# Mutating a minibinder against a Mop domain-containing protein

The target was a Mop domain-containing protein from Pseudomonadota.

Target sequence: MKTSARNQFSGKIKSIKHGPVTSEITLVLENGAELVATVTEESCRELGLAEGGIATALIKAGNIIVATDLHPMKLSARNQLNGQITHVERGAVNSIVSVDISGGLILTAGITMQSTETLDLHPGQSVTAIFKAGSVILGVVA

Starting binder sequence: SNLRYYAFMDDDGTVWMFVLPADDKDFDLEDIASHLGIPPENIVQLSRREFRRLKRAFAEAPAGDKSAPRALFRRYVRAAQ

A model of the two together, with the target as the first chain:
């Protein structure tokens, strides 16, 4: 896969919790992990999201936090995926951190170079990738 | 409503559709294309009417013959250029 395709995961919609303004969508990914997306009710209707349907999730690398602490306390982020760092690409300002969240499913996080150094991030290290349900963009097959 | 609608066709001829809030300033056509690993010219922003027509065309087409809705998609891509 070229580096231009970042954080695209397809899955089956396990559940939809409809609210008055937003819907909460739970996807099961190919590795069995669950991913939660929050979209507006209008978006849910326009896309035609339904339980059992297939959706693809897009997550910006910059919206992903990498934590090395085993106790990410009191976070509002619904997505917390454990994994192992496979690659760290250091840039002048930002780093790209690749995390295997099981079965070769790679999640890419874009964090500051300062954070990379402070956390001493390196391949083989166990981490948790954290991102909000509202940061997930959903797409469907037409 | 204030939504932005996007569609793109992959190498297999499958058309994917995305909907974003209009006030989402972090994603534009170039960002979506980069996320998907495709050239920006392969993705098109659609009006709500175009999006719904395209969705309907795919739903009504025979399971084994999506040539007509794919042609409709390509027409929208050309019109956007």
């Amino acid at each position: 896969m070229k580096t231009s395709a970042r954080n695209q995961f397809s899955g089956k919609i396990k559940s939809i919790k409809h609210g008055p303004v937003t819907s909460e969508i739970t996807l099961v990914l190919e590795n069995g992990a669950e991913l939660v997306a929050t979209v507006t009710e209008e978006s849910c209707r326009e896309l035609g999201l339904a339980e059992g349907g297939i959706a693809t999730a897009l997550i910006k690398a910059g919206n992903i936090i990498v934590a090395t602490d085993l106790h990410p306390m009191k976070l509002s982020a619904r997505n917390q995926l454990n994994g192992q760092i496979t690659h760290v690409e250091r840039g002048a300002v930002n780093s790209i951190v690749s995390v295997d969240i099981s079965g070769g499913l790679i999640l890419t996080a874009g964090i500051t170079m300062q954070s990379t150094e402070t956390l001493d991030l390196h391949p083989g290290q166990s981490v948790t990738a954290i991102f909000k349900a509202g940061s997930v963009i959903l797409g469907v097959v037409a | 409503s204030n939504l932005r609608y996007y569609a793109f066709m992959d190498d297999d001829g499958t058309v994917w559709m995305f909907v974003l809030p209009a006030d989402d300033k972090d994603f534009d056509l170039e960002d979506i294309a980069s996320h998907l690993g495709i050239p920006p010219e392969n993705i098109v922003q659609l009006s709500r009417r175009e999006f719904r027509r395209l969705k309907r065309a795919f739903a009504e087409a025979p399971a084994g013959d999506k040539s007509a809705p794919r042609a409709l998609f390509r027409r929208y891509v050309r019109a956007a250029q």

All structures and binding outcomes here were predicted computationally, and none was measured experimentally.

## Round 1: D24N

D24N had a positive predicted effect and entered the parent sequence. The aspartate, in a binder loop, had made no lasting target contact, while the asparagine just grazed target I137. Nearby, binder D26 gained a hydrogen bond to target N63, and binder F27 and I32 settled against target I59 and I137, respectively. Removing a charge may have helped this acidic loop sit closer.

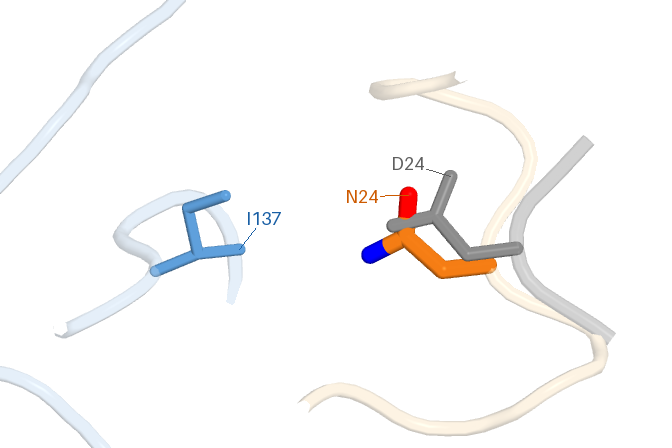
D24N beside target I137, with the old side chain in gray, the new one in orange and the target in blue. Each close-up shows one of several predicted models, with close polar atoms joined by dashes; only those that persist from model to model count as bonds in the text.

## Round 2: F51G

With F51G, predicted binding was far weaker, and the mutation was dropped. The phenylalanine, on the binder's second helix, had rested against target E46. The mutant could not be placed reliably, so its contacts were unknown. Glycine removes the ring and favors helices poorly, and either could have mattered.

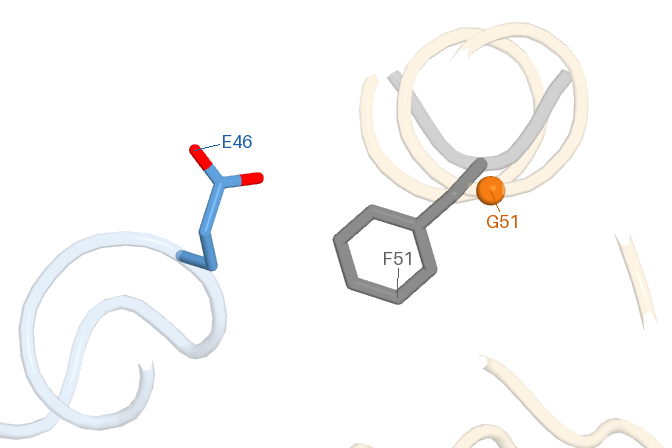
F51G shown with target E46.

## Round 3: F27Y

F27Y was inferior by the score and was not kept. In the parent sequence, this loop phenylalanine lay against target L58, I59, K60 and I137. Tyrosine hydrogen-bonded to the K60 backbone but gave up L58 and I59, and the bond from binder D26 to target N63 also disappeared. Accommodating the hydroxyl apparently cost more in nonpolar packing than the new bond returned.

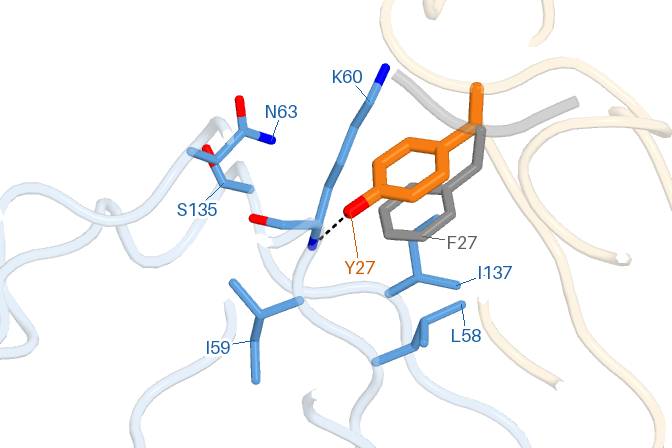
F27Y among target L58, I59, K60, N63 and I137.

## Round 4: V19W, F27W and F51N

Together, V19W, F27W and F51N had a strongly negative predicted effect, leaving the parent sequence unchanged. On the binder's second strand, W19 kept target L47 and reached V140 but left S43 and E46. Binder W27 lost target L58, while binder N51, L3 and Y5 all lost target E46. This broad retreat from E46 was a plausible cause, though no single mutation could be blamed.

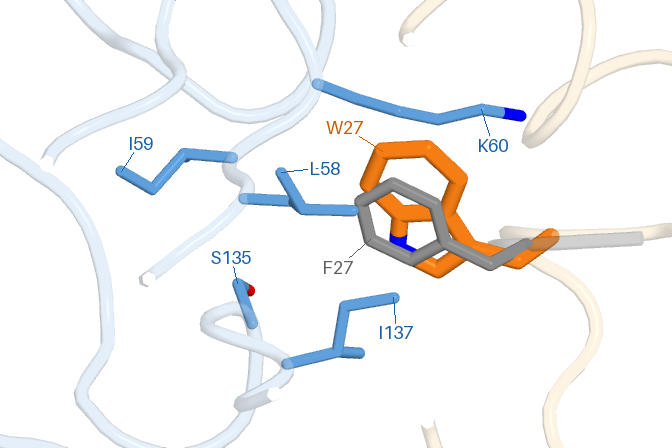
F27W with target L58, I59, K60 and I137.

## Round 5: S47T

S47T strengthened predicted binding and was carried forward. Neither serine nor threonine at this binder loop position touched the target consistently, and neighboring binder R48 lost its salt bridge to target E46. The contacts did not explain the gain.

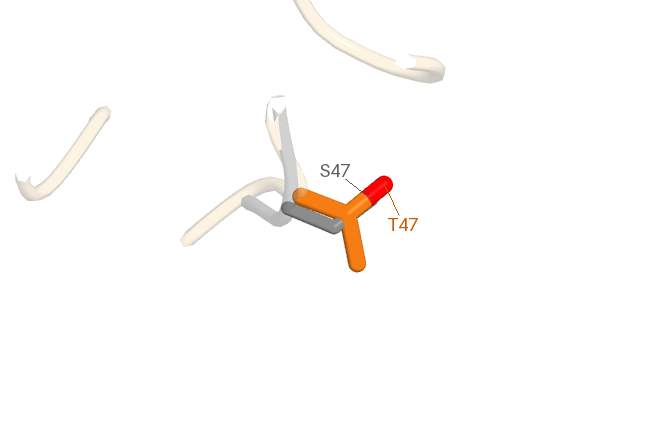
S47T, with no target residue near enough to draw.

## Round 6: D12N

The predicted effect of D12N was negative, so the aspartate stayed. This binder loop residue had no persistent target contact in either form. Any role for its charge was presumably indirect.

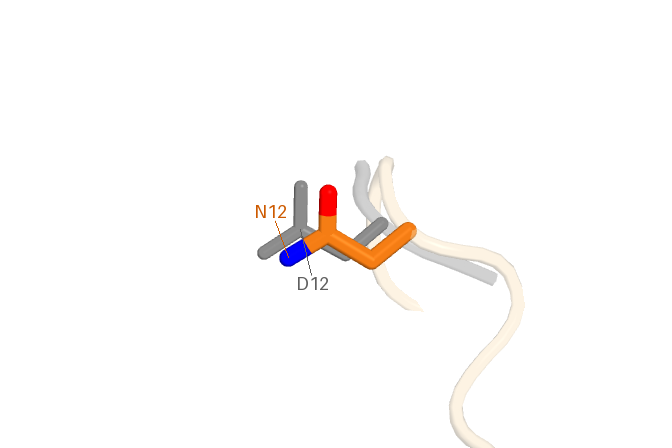
D12N, with no target residue within drawing range.

## Round 7: Y5F, D31E and V77I

The combination of Y5F, D31E and V77I was far inferior by the score and was discarded. On the binder's first strand, F5 still met target E46; on its first helix, E31 preserved the salt bridge to target K60; and I77, on its third helix, stayed off the interface. Elsewhere, binder F18, F27 and I32 lost target T56, I59 and I137, respectively. New salt bridges from binder R48 to target E42 and E46 evidently did not compensate.

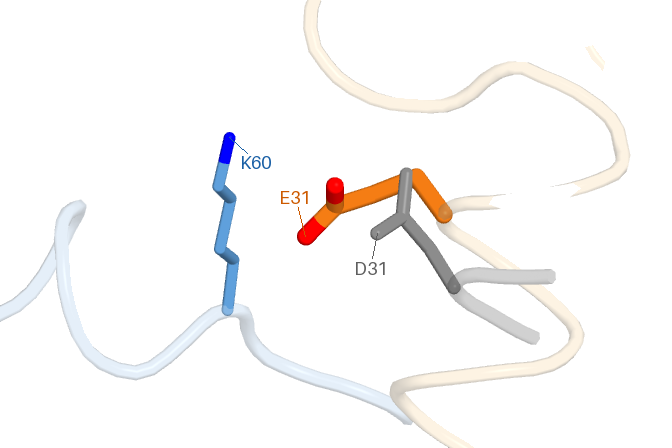
D31E next to target K60.

## Round 8: N2G

N2G made predicted binding much weaker and was rejected. Neither residue at this spot near the binder's N terminus held a target contact, and the only change, a restored salt bridge from binder R48 to target E46, did not account for the loss. Glycine may have loosened the entry into the first strand.

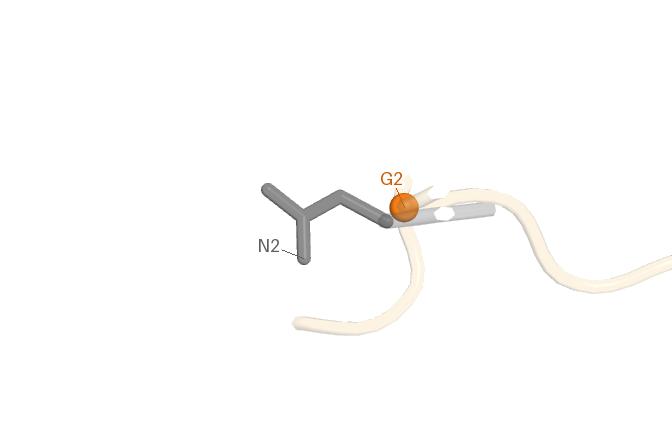
N2G, with no target residue close enough to show.

## Round 9: D11E, K25P and D31E

Combining D11E, K25P and D31E had a large negative predicted effect, and the parent sequence stood. Binder loop positions 11 and 25 remained off the interface, while E31 again paired with target K60. Binder F18, V19 and F27 lost target T56, E46 and I59, respectively. Proline could have distorted the loop leading to F27. D31E had now appeared in two heavy losses, but never alone, so its share was uncertain.

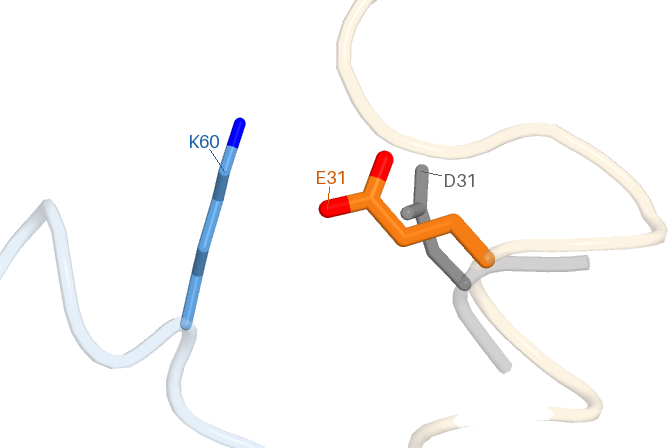
D31E and target K60 in close-up.

## Round 10: G37Q

Predicted binding weakened with G37Q, which was set aside. The glycine, just past the binder's first helix, had brushed target R6. Glutamine made no lasting contact, and although the backbone of binder S34 gained a hydrogen bond to R6, binder F18 lost target T56. Helices often end in a turn that favors glycine, which may have applied here.

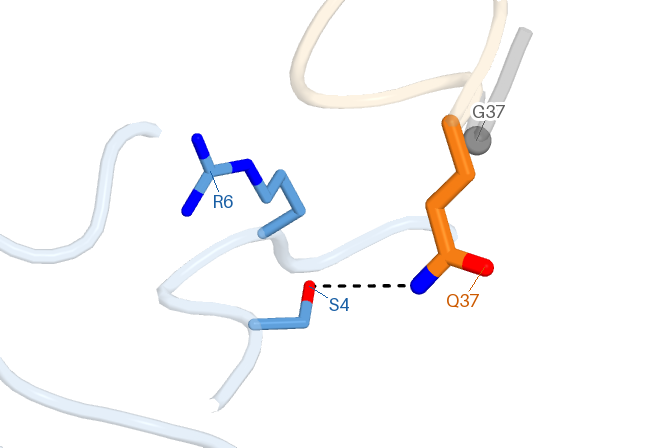
G37Q near target S4 and R6.

## Round 11: D11E, I43G and V77I

D11E, I43G and V77I together were far superior by the score, and all three joined the parent sequence. Located in a binder loop, the third strand and the third helix, respectively, none engaged the target before or after. Binder F18 exchanged target T56 for I137, binder R48 regained its salt bridge to target E46, and binder W16 lost target V140.

A subtle repositioning of the binder's sheet could have produced these shifts. I43G was the only newcomer, but the other two had previously been tested in different company, so the credit belonged to the set.

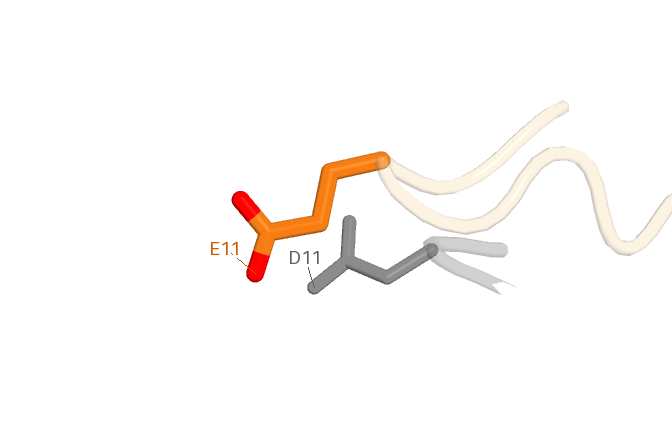
D11E, with no target residue near enough to appear.

## Round 12: S34Y

S34Y left predicted binding essentially unchanged and was not adopted. This position on the binder's first helix hydrogen-bonded to target R6 through its backbone, so the bond survived the mutation. The ring added packing against R6, perhaps offset by the loss of the hydrogen bond from binder H35 to the backbone of target I59.

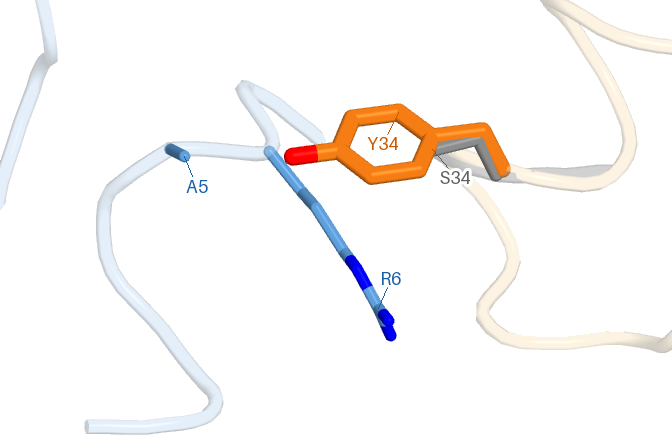
S34Y alongside target A5 and R6.

## Round 13: L36S

L36S had a negative predicted effect, and leucine was retained. From the end of the binder's first helix, it had lightly touched target R6, Q8 and L58; serine skimmed only the last two. Binder F18 slipped from target I137 back to T56, and binder H35 lost its bond to target I59. The leucine's bulk probably helped position other interface residues.

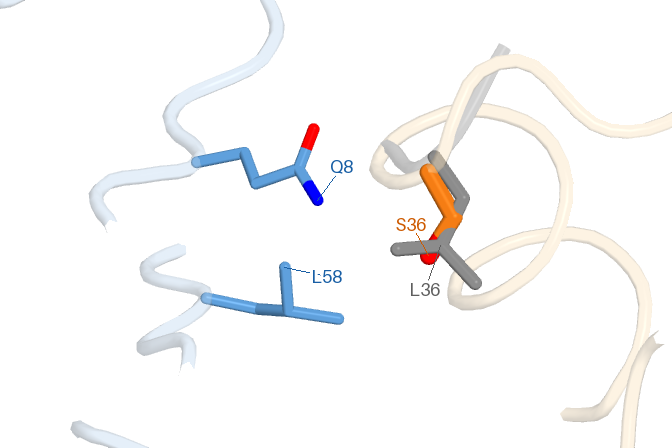
L36S with target Q8 and L58.

## Round 14: H35E

H35E was about level by the score, so the parent sequence remained. The histidine, on the binder's first helix, had contacted target R6, N7, L58 and K60 and hydrogen-bonded to the I59 backbone. Glutamate kept R6 and L58 and bonded to the N7 backbone instead. One polar anchor seemed able to replace another.

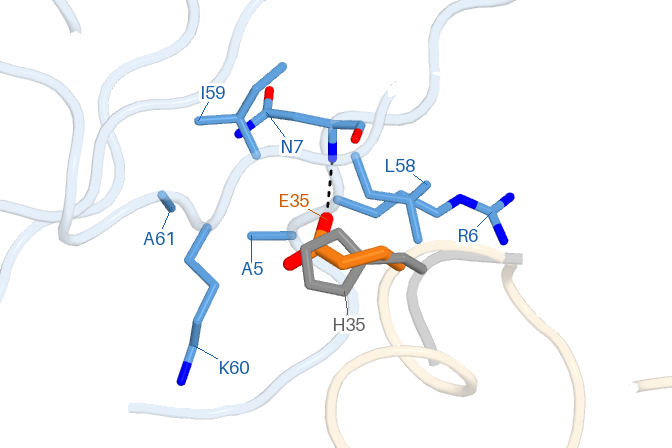
H35E surrounded by target R6, N7, L58, I59 and K60.

## Round 15: E30D, H35L and K55R

With E30D, H35L and K55R, predicted binding was weaker, and none was kept. Binder position 30 stayed off the interface. Binder L35 lay against target R6, N7, L58 and I59, but its side chain could not hydrogen-bond. On the binder's second helix, R55 added bonds to the backbones of target E46 and L47, while binder D26 and F27 lost target N63 and I59, respectively. The missing polar anchor at position 35 was one possible cause, though it was not isolated.

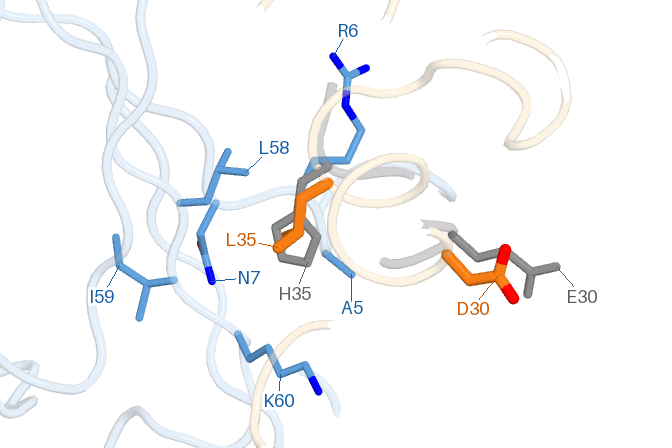
H35L and E30D with target R6, N7, L58, I59 and K60.

## Round 16: F18H, F27E and K55M

F18H, F27E and K55M proved greatly inferior by the score and were dropped. On the binder's second strand, H18 held target L58 and G139 but lost I137 and L138. Binder E27 formed a salt bridge with target K60 while losing L58 and I59, and binder M55 moved from target L47 to V140. Placing two polar side chains on a largely hydrophobic patch was the likeliest explanation, although the three effects could not be separated.

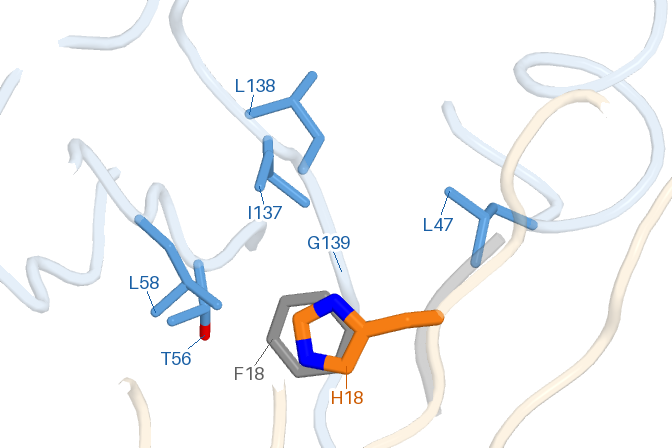
F18H facing target T56, L58, I137, L138 and G139.

## Round 17: L3H, V15W and W16T

The predicted effect of L3H, V15W and W16T was sharply negative, and the parent sequence was kept. On the binder's first strand, H3 gained hydrogen bonds to target T40 and E42. On the second, W15 preserved the backbone pairing with target A142, but T16 touched only target G139, where tryptophan had covered T56 and V141. Binder M17 also lost its packing against A142. Thinner packing along this strand may have outweighed the new polar contacts.

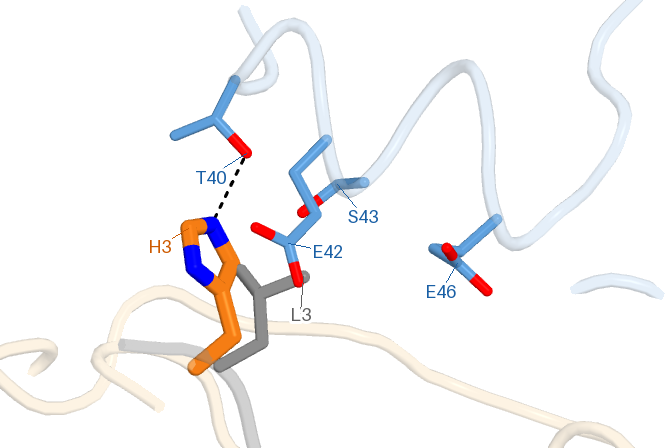
L3H near target T40, E42, S43 and E46.

## Round 18: N2K

N2K had a roughly neutral predicted effect and was not taken up. Like asparagine, lysine made no persistent target contact. Set beside N2G, this suggested that binder position 2 was sensitive to glycine's flexibility and had no particular need for asparagine.

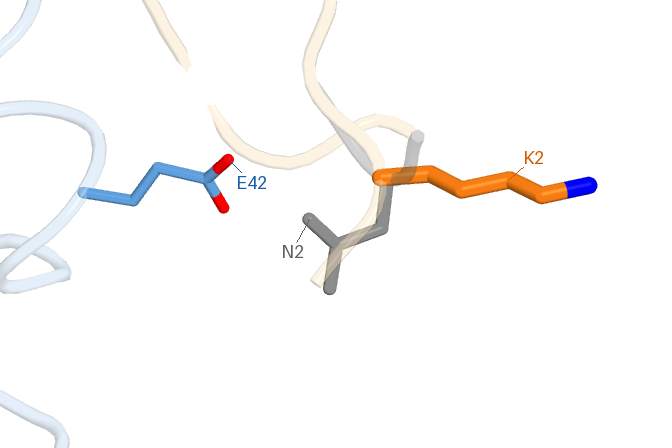
N2K shown with target E42.

## The final design

The best design came from round 11 and carried D11E, D24N, I43G, S47T and V77I. Its predicted binding was far stronger than that of the starting binder, and its interface was modelled with confidence.

Final binder sequence: SNLRYYAFMDEDGTVWMFVLPADNKDFDLEDIASHLGIPPENGVQLTRREFRRLKRAFAEAPAGDKSAPRALFRRYIRAAQ

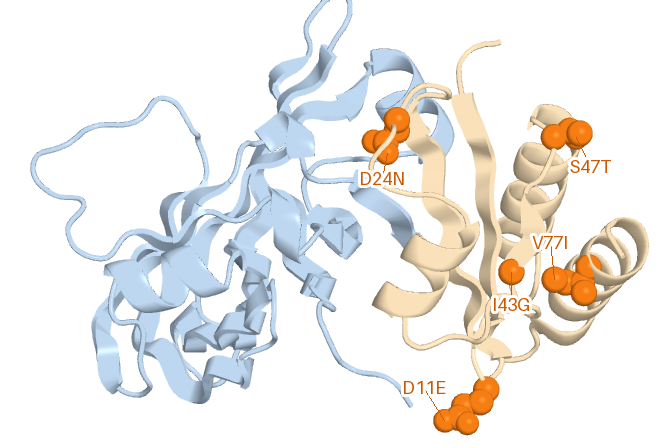
The final complex, with the target in pale blue, the binder in pale orange and the side chains that differ from the start as orange spheres.

## What this target wants from a binder

The predictions favored a binder strand paired with the target's C-terminal segment, through backbone hydrogen bonds from binder V15 and M17 to target A142 and V140. Large hydrophobic side chains lay alongside: binder W16 on target T56 and V141, and binder F18, F27 and I32 around target L58 and I137. At position 27, even tyrosine was disfavored.

Polar contacts bordered this patch. Binder D26 and D31 engaged target K60, and position 35 appeared to suit a side chain able to hydrogen-bond to the target backbone. On the other flank, target E46 was met by aromatic packing from binder Y5 and F51 and salt bridges from binder R48 and R52.

The predictions argued against glycine at binder positions 2 and 51, and against D12N, L36S and G37Q. Designs that traded hydrophobic packing for extra hydrogen bonds or salt bridges repeatedly fared worse. Every predicted gain left the main contact residues intact and came from positions that touched the target lightly or not at all.